Mutating a nanobody against a Bacillota heavy metal transporter

The target was a heavy metal transporter from Bacillota, or possibly one domain of it.

Target sequence: MKKIVKIENLDCANCAAKLERALNKIDGVSVNINFMAMKMALECADENYAAAAEEVRAVAARVLPECSFKGL

Starting nanobody, numbered sequentially along the chain: QVQLVESGGGLVQAGGSLRLSCTASGYDGPIDIMAWYRQAPGKERELVAAINKGGNILYADSVKGRFTISRDNTKNTVSLQMDSLKPEDTAVYYCNAVIVEEEYFDDPEFWGQGTQVTVSS

Predicted complex (target, then binder):
Amino acid sequence: MKKIVKIENLDCANCAAKLERALNKIDGVSVNINFMAMKMALECADENYAAAAEEVRAVAARVLPECSFKGL
Amino acid sequence: QVQLVESGGGLVQAGGSLRLSCTASGYDGPIDIMAWYRQAPGKERELVAAINKGGNILYADSVKGRFTISRDNTKNTVSLQMDSLKPEDTAVYYCNAVIVEEEYFDDPEFWGQGTQVTVSS
């Protein structure tokens, strides 16, 4: 599956790159962040989505606690 | 259909200044991303500066401190103030607009026809 997620409170290009690298360390997850568009593509197996979304939120809370994700 | 019109190009001496302007028409509301690219003969088109409707800005390293991008969301106008110009800045400058789609990863983008900037020694 692939889900497009809007990112809020992302105001630093280097921060976006750091978050993308951290999220791509999650097993079975592929993430692409577009800083200027303020959005993220999340890819994973359909059956893994609930676990992947939880892990993405946990990693993002540690790396950039100020960022939020619409529809994740 | 979004249409972009650039203005402000021309010939200037090294160390001089120019201000480019681009206005977008055919879109209701503020365009998500507006940018300037440039292409010198025999080279690939490269990003110069971009600004989104929230005010986040990116500059190419080669222009930081010399160029300033700004926008007027009400008129969908983006401007590029180019100071301390060098012969290496000589290129066709293109205005670029991107409409961000929430449901799709690829976003529609639109280009102006370009305006020539020539910086003489």
């Amino acid at each position: 599956m692939k889900k497009i997620v809007k990112i809020e409170n992302l105001d630093c290009a280097n921060c976006a790159a750091k978050l993308e690298r951290a999220l791509n360390k999650i097993d079975g997850v592929s993430v692409n962040i577009n800083f200027m568009a303020m959005k993220m593509a999340l890819e994973c197996a359909d059956e893994n989505y609930a676990a992947a979304a939880e892990e993405v939120r946990a990693v993002a809370a540690r790396v950039l606690p100020e960022c939020s994700f619409k529809g994740l | 259909q979004v249409q972009l019109v650039e203005s402000g190009g021309g010939l200037v001496q090294a160390g001089g200044s120019l201000r480019l302007s681009c206005t977008a028409s055919g879109y209701d509301g503020p365009i998500d991303i507006m940018a300037w690219y440039r292409q010198a003969p025999g080279k690939e088109r490269e990003l110069v500066a971009a600004i989104n409707k929230g005010g986040n800005i990116l500059y190419a390293d080669s222009v930081k401190g010399r160029f300033t991008i700004s926008r007027d969301n009400t008129k969908n106008t983006v401007s590029l103030q180019m100071d301390s110009l060098k012969p290496e800045d000589t290129a066709v400058y293109y205005c670029n607009a991107v409409i961000v789609e929430e449901e799709y990863f690829d976003d529609p983008e639109f280009w102006g026809q370009g305006t020539q900037v020539t910086v003489s020694s």

All structures and mutation effects described here were predicted by a model rather than measured.

The first candidate made two mutations in the nanobody, N52G and Y104G, and ranked far worse than the start. N52 in CDR2 had rested against target M36 and hydrogen-bonded to its backbone, while Y104 in CDR3 had made a backbone hydrogen bond to target K39. With both glycines, the model could not place the binder confidently, perhaps because of lost contacts or looser loops. The start remained the template, the best design so far and the basis for the next candidate.

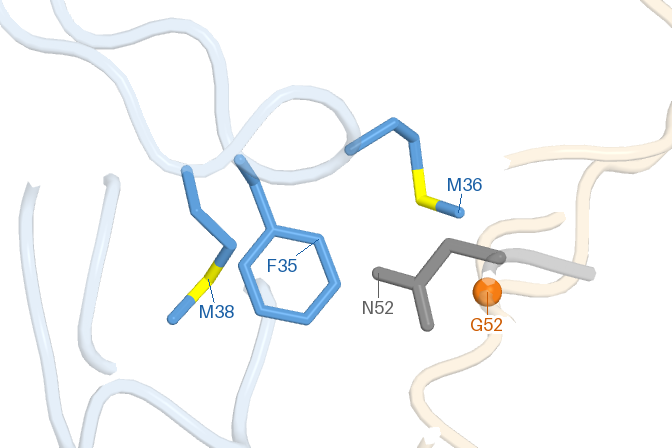
N52G with target F35, M36 and M38, showing the old side chain in gray, the new one in orange and target residues in blue. Throughout, dashed lines are the polar contacts of just the one model drawn; some don't hold up in repeat predictions, and the text doesn't count them.

I33Y with F105L came out behind in the prediction. In CDR1, tyrosine kept the isoleucine's contacts with target M36 and A37. In CDR3, F105 had lain against target I4, N32 and A41, but leucine reached only I4. Either mutation could have been responsible.

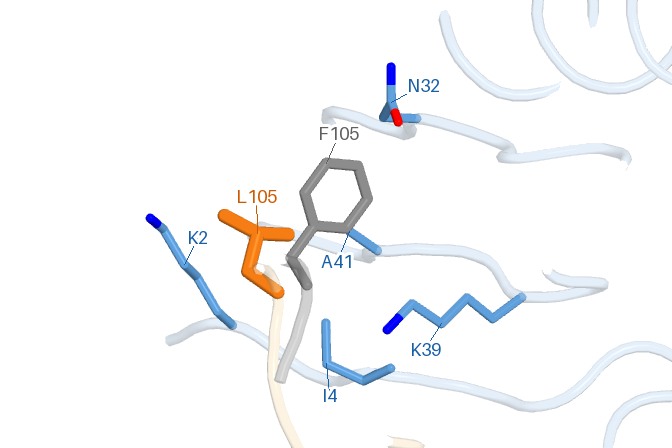
F105L with target K2, I4, N32, K39 and A41.

I33M alone was far less likely to bind, by the model. The isoleucine had sat against target M36 and A37, and methionine gave no reliable binding arrangement. Both are hydrophobic, so the compact, branched shape of isoleucine probably mattered.

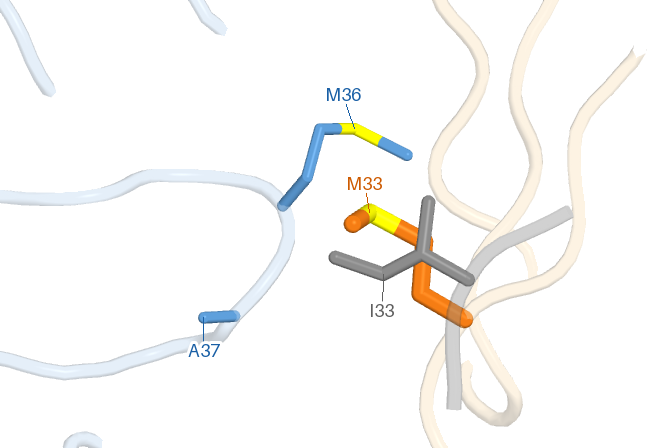
I33M beside target M36 and A37.

I51V, in CDR2, left the ranking essentially unchanged and was not kept. Both side chains only grazed target M36, so the interface had little to lose.

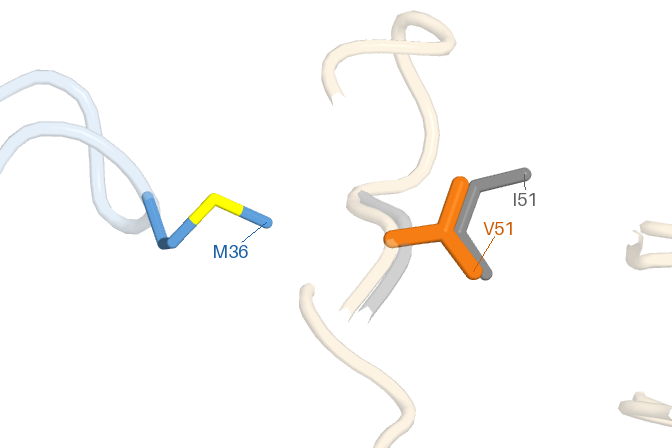
I51V near target M36.

Pairing L58I with E101D came out about level with the template, which stayed in place. Either side chain at CDR2 position 58 covered target F35 and M36. Position 101 in CDR3 kept its backbone hydrogen bond to target K39, which a shorter side chain need not disturb.

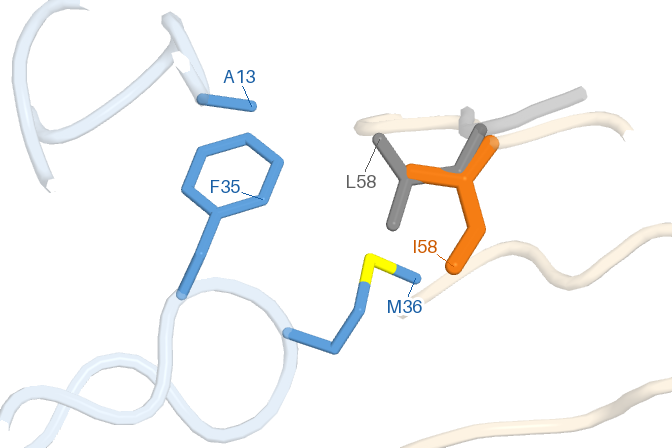
L58I with target A13, F35 and M36.

G54Q with Y104E was predicted to improve binding. Glycine 54 in CDR2 had made no consistent contact, whereas glutamine reached target M38. Position 104 kept its backbone bond to target K39, and binder F105 picked up target K3. The new M38 contact may have helped, as may a negative charge near a lysine-rich surface. Both mutations entered the template.

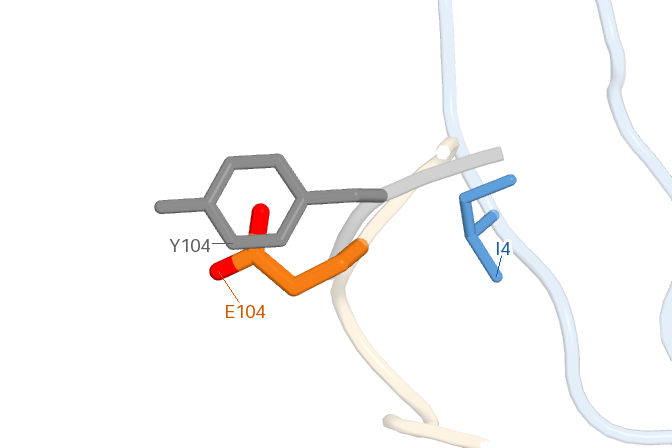
Y104E near target I4.

N56F ranked far worse than this new template. The CDR2 asparagine had hydrogen-bonded to the backbone of target L10 while touching target D11 and F35. Phenylalanine kept the latter contacts, but its ring cannot form that bond. Binder Q54, L58 and F105 also lost their respective contacts with target M38, F35 and A41, suggesting a wider disturbance.

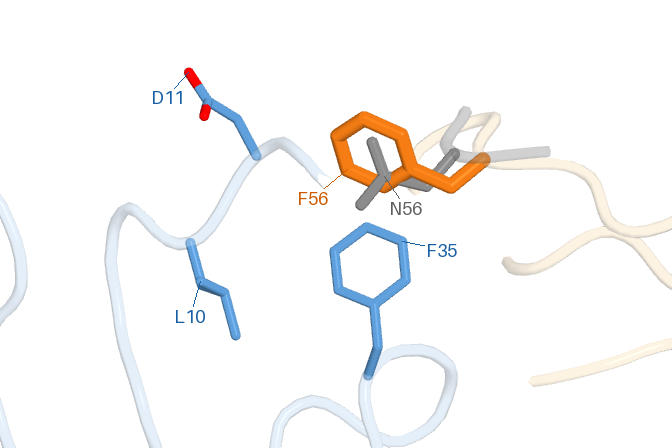
N56F with target L10, D11 and F35.

With Q54I and D107L, predicted affinity was lower. Isoleucine still met target M38, but the salt bridge from D107 in CDR3 to target K39 vanished, leaving a leucine that only skimmed target N34 and A37. Binder E102 also traded a salt bridge with target K6 for a backbone bond to K39. Lost charge pairing is a plausible cause, though D107L was not tried alone.

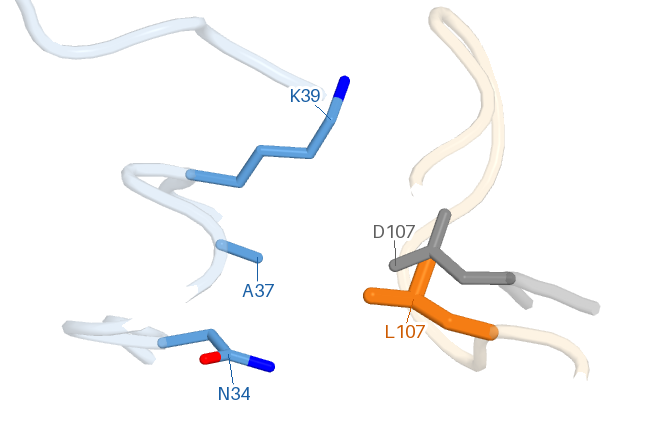
D107L with target N34, A37 and K39.

I33F came out far behind. The ring touched target M36 and A37, as isoleucine had, and binder A50 now pressed on M36 too. These contacts do not explain the drop, although the ring may have been too bulky to fit well.

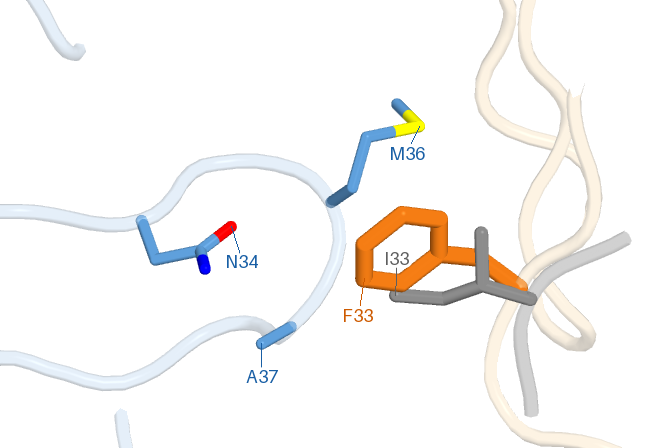
I33F with target N34, M36 and A37.

F105E made little difference to the prediction and was set aside. Phenylalanine had covered target K2, K3, I4 and A41. Glutamate touched only K2 and I4 but formed a salt bridge with K2, which may have offset the smaller footprint.

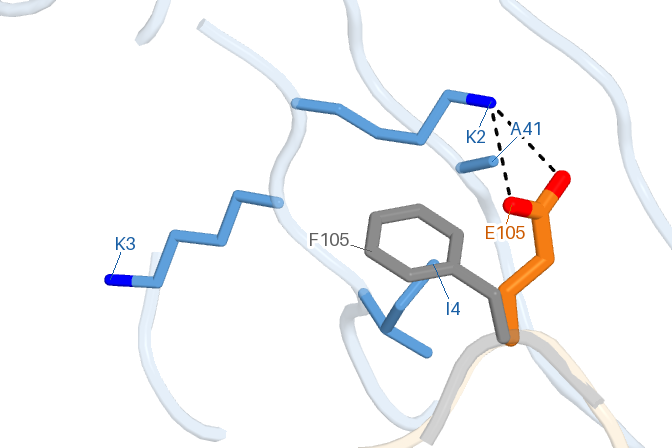
F105E with target K2, K3, I4 and A41.

The candidate carrying Q54V and E101L ranked better and became the template. Valine only brushed target M38, where glutamine had made fuller contact, and leucine preserved the backbone bond to target K39. Binder F105 gained target N32 and lost K3, while binder E102 stopped resting against target K6. None of this clearly accounts for the gain or singles out either mutation.

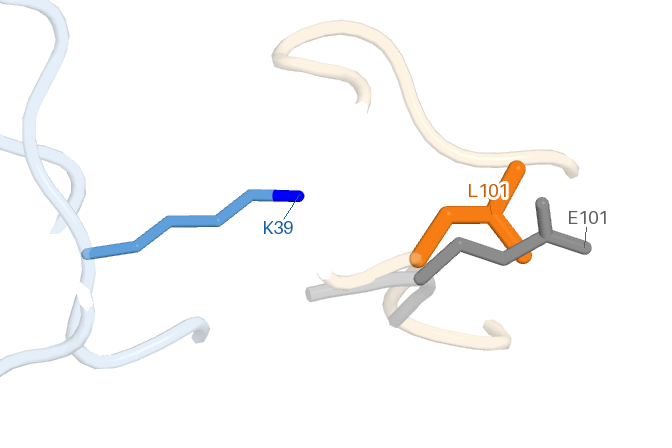
E101L beside target K39.

N56Q with L101P was predicted to impair binding severely, and the modelled complex became uncertain. N56 had bonded to the backbone of target L10, and L101 had made a backbone bond to target K39. Glutamine may be too long for the first bond, while proline, which restricts the backbone and lacks an amide hydrogen, could disrupt the second.

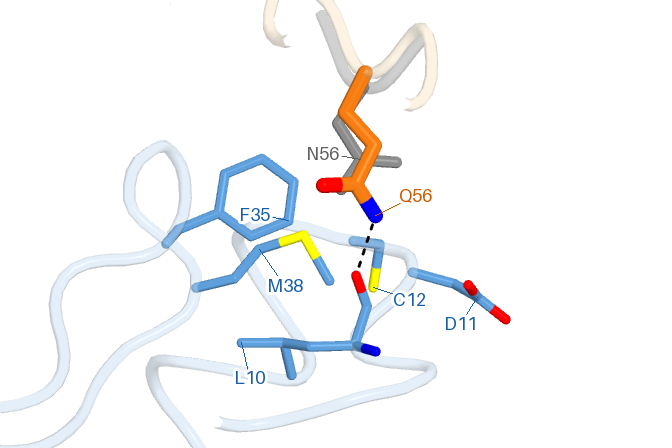
N56Q with target L10, D11, C12, F35 and M38.

A50Y, in CDR2, ranked much worse. Alanine had scarcely reached target M36, and tyrosine lay against it. More contact was no advantage here, possibly because binder I33, N52 and L58 already surrounded that methionine and left little room for a ring.

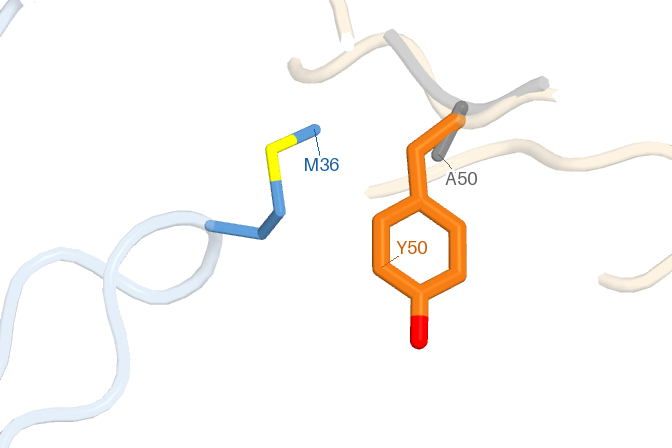
A50Y beside target M36.

F105W came out ahead in the prediction. Phenylalanine had contacted target I4, N32, N34, M40 and A41. Tryptophan held all of these and added target K2, I33 and K39. Its larger, flat ring system seems well suited to lying across these strands, and since it was the only mutation, the gain can be assigned to it. W105 joined the template.

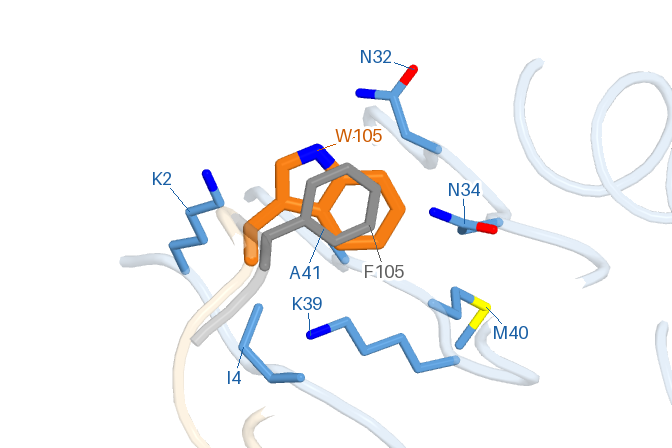
F105W with target K2, I4, N32, N34, K39, M40 and A41.

E104Y restored the starting residue and ranked about the same, so E104 stayed. Both residues made the backbone bond to target K39. This hints that G54Q mattered more than Y104E in their earlier pairing, although the template had changed since then.

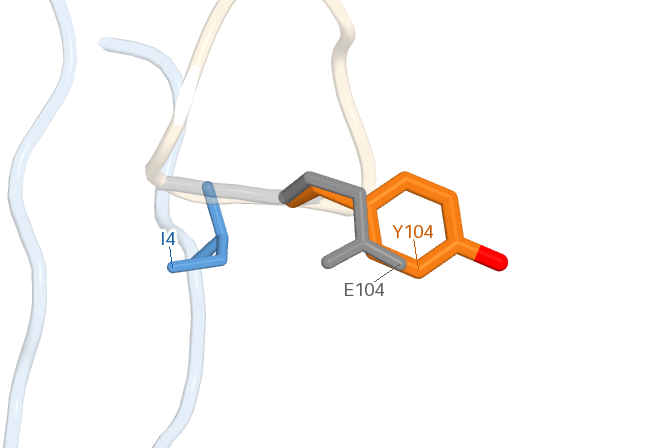
E104Y near target I4.

For I33M with V100Y, predicted affinity was much lower. Methionine held target M36 but lost A37. In CDR3, V100 had leaned on target A37 and K39, whereas tyrosine met M36 and A37. Because I33M had already done badly alone, the effect of V100Y is unclear.

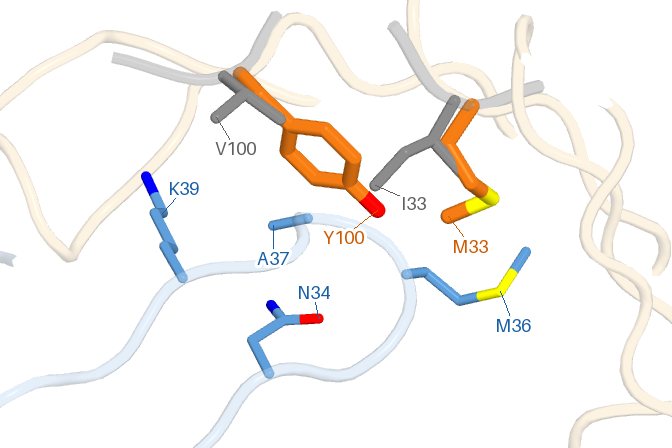
V100Y and I33M with target N34, M36, A37 and K39.

I33M with L101Y came out far behind as well. Methionine again lost target A37, while tyrosine kept the backbone bond to target K39 and binder E102 gained a salt bridge with target K6. I33M was the likelier cause.

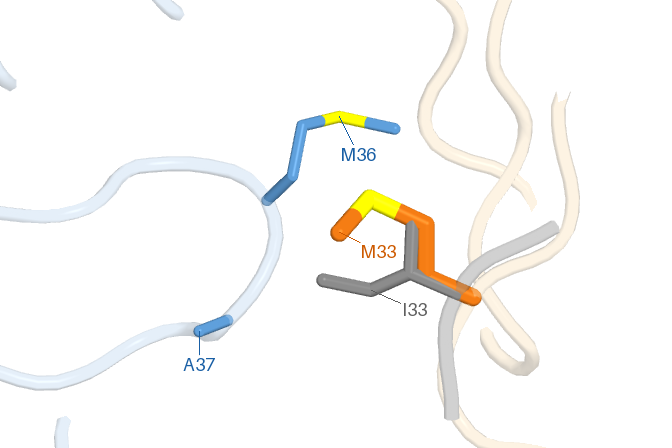
I33M with target M36 and A37.

V54M with W105I was far less likely to bind, by the model. Valine had by now settled against target M38, which methionine only grazed. Of the broad patch under tryptophan, isoleucine retained just target K2 and I4. That shrinkage probably contributed, though the two mutations were not separated.

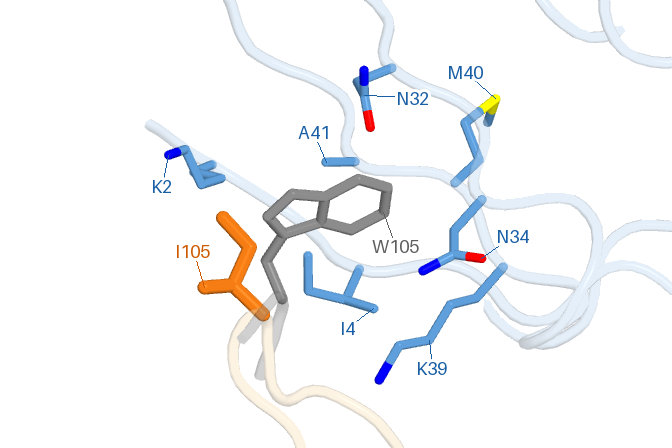
W105I with target K2, I4, N32, N34, K39, M40 and A41.

The best design overall was the template that emerged with F105W. It differed from the start by G54V, E101L, Y104E and F105W, ranked far better, and had a confidently predicted interface.

Final sequence: QVQLVESGGGLVQAGGSLRLSCTASGYDGPIDIMAWYRQAPGKERELVAAINKVGNILYADSVKGRFTISRDNTKNTVSLQMDSLKPEDTAVYYCNAVIVLEEEWDDPEFWGQGTQVTVSS

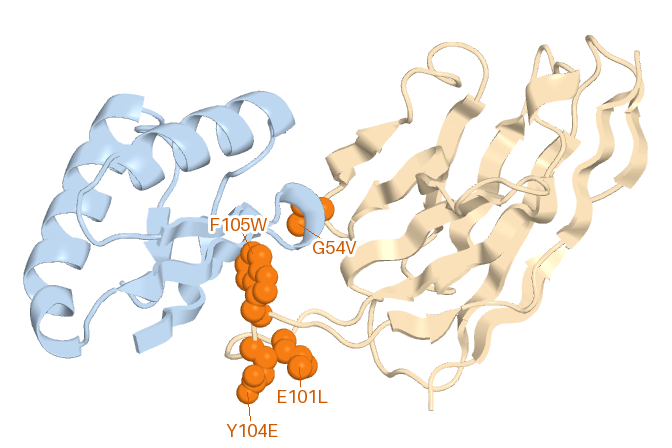
The whole final complex, with the target in pale blue, the binder in pale orange and side chains that differ from the start as orange spheres.

Against this target, the predictions favor a close fit around target F35, M36 and A37. On the binder, that means isoleucine at 33, a small residue at 50, leucine or isoleucine at 58, and asparagines at 52 and 56 to hydrogen-bond with the target backbone. Glutamine or valine at 54 can reach target M38, though neither was tried alone.

In CDR3, they favor tryptophan at 105 to span the target's strands. Target K39 is held by binder V100, a salt bridge from D107, and backbone bonds from 101 and 104, where the side chains had more freedom. The predictions argue against methionine or aromatics at 33, tyrosine at 50 and replacing N56. With less certainty, because these mutations came in pairs, they also disfavor glycines at 52 and 104, proline at 101, leucine or isoleucine at 105, and losing the negative charge at 107.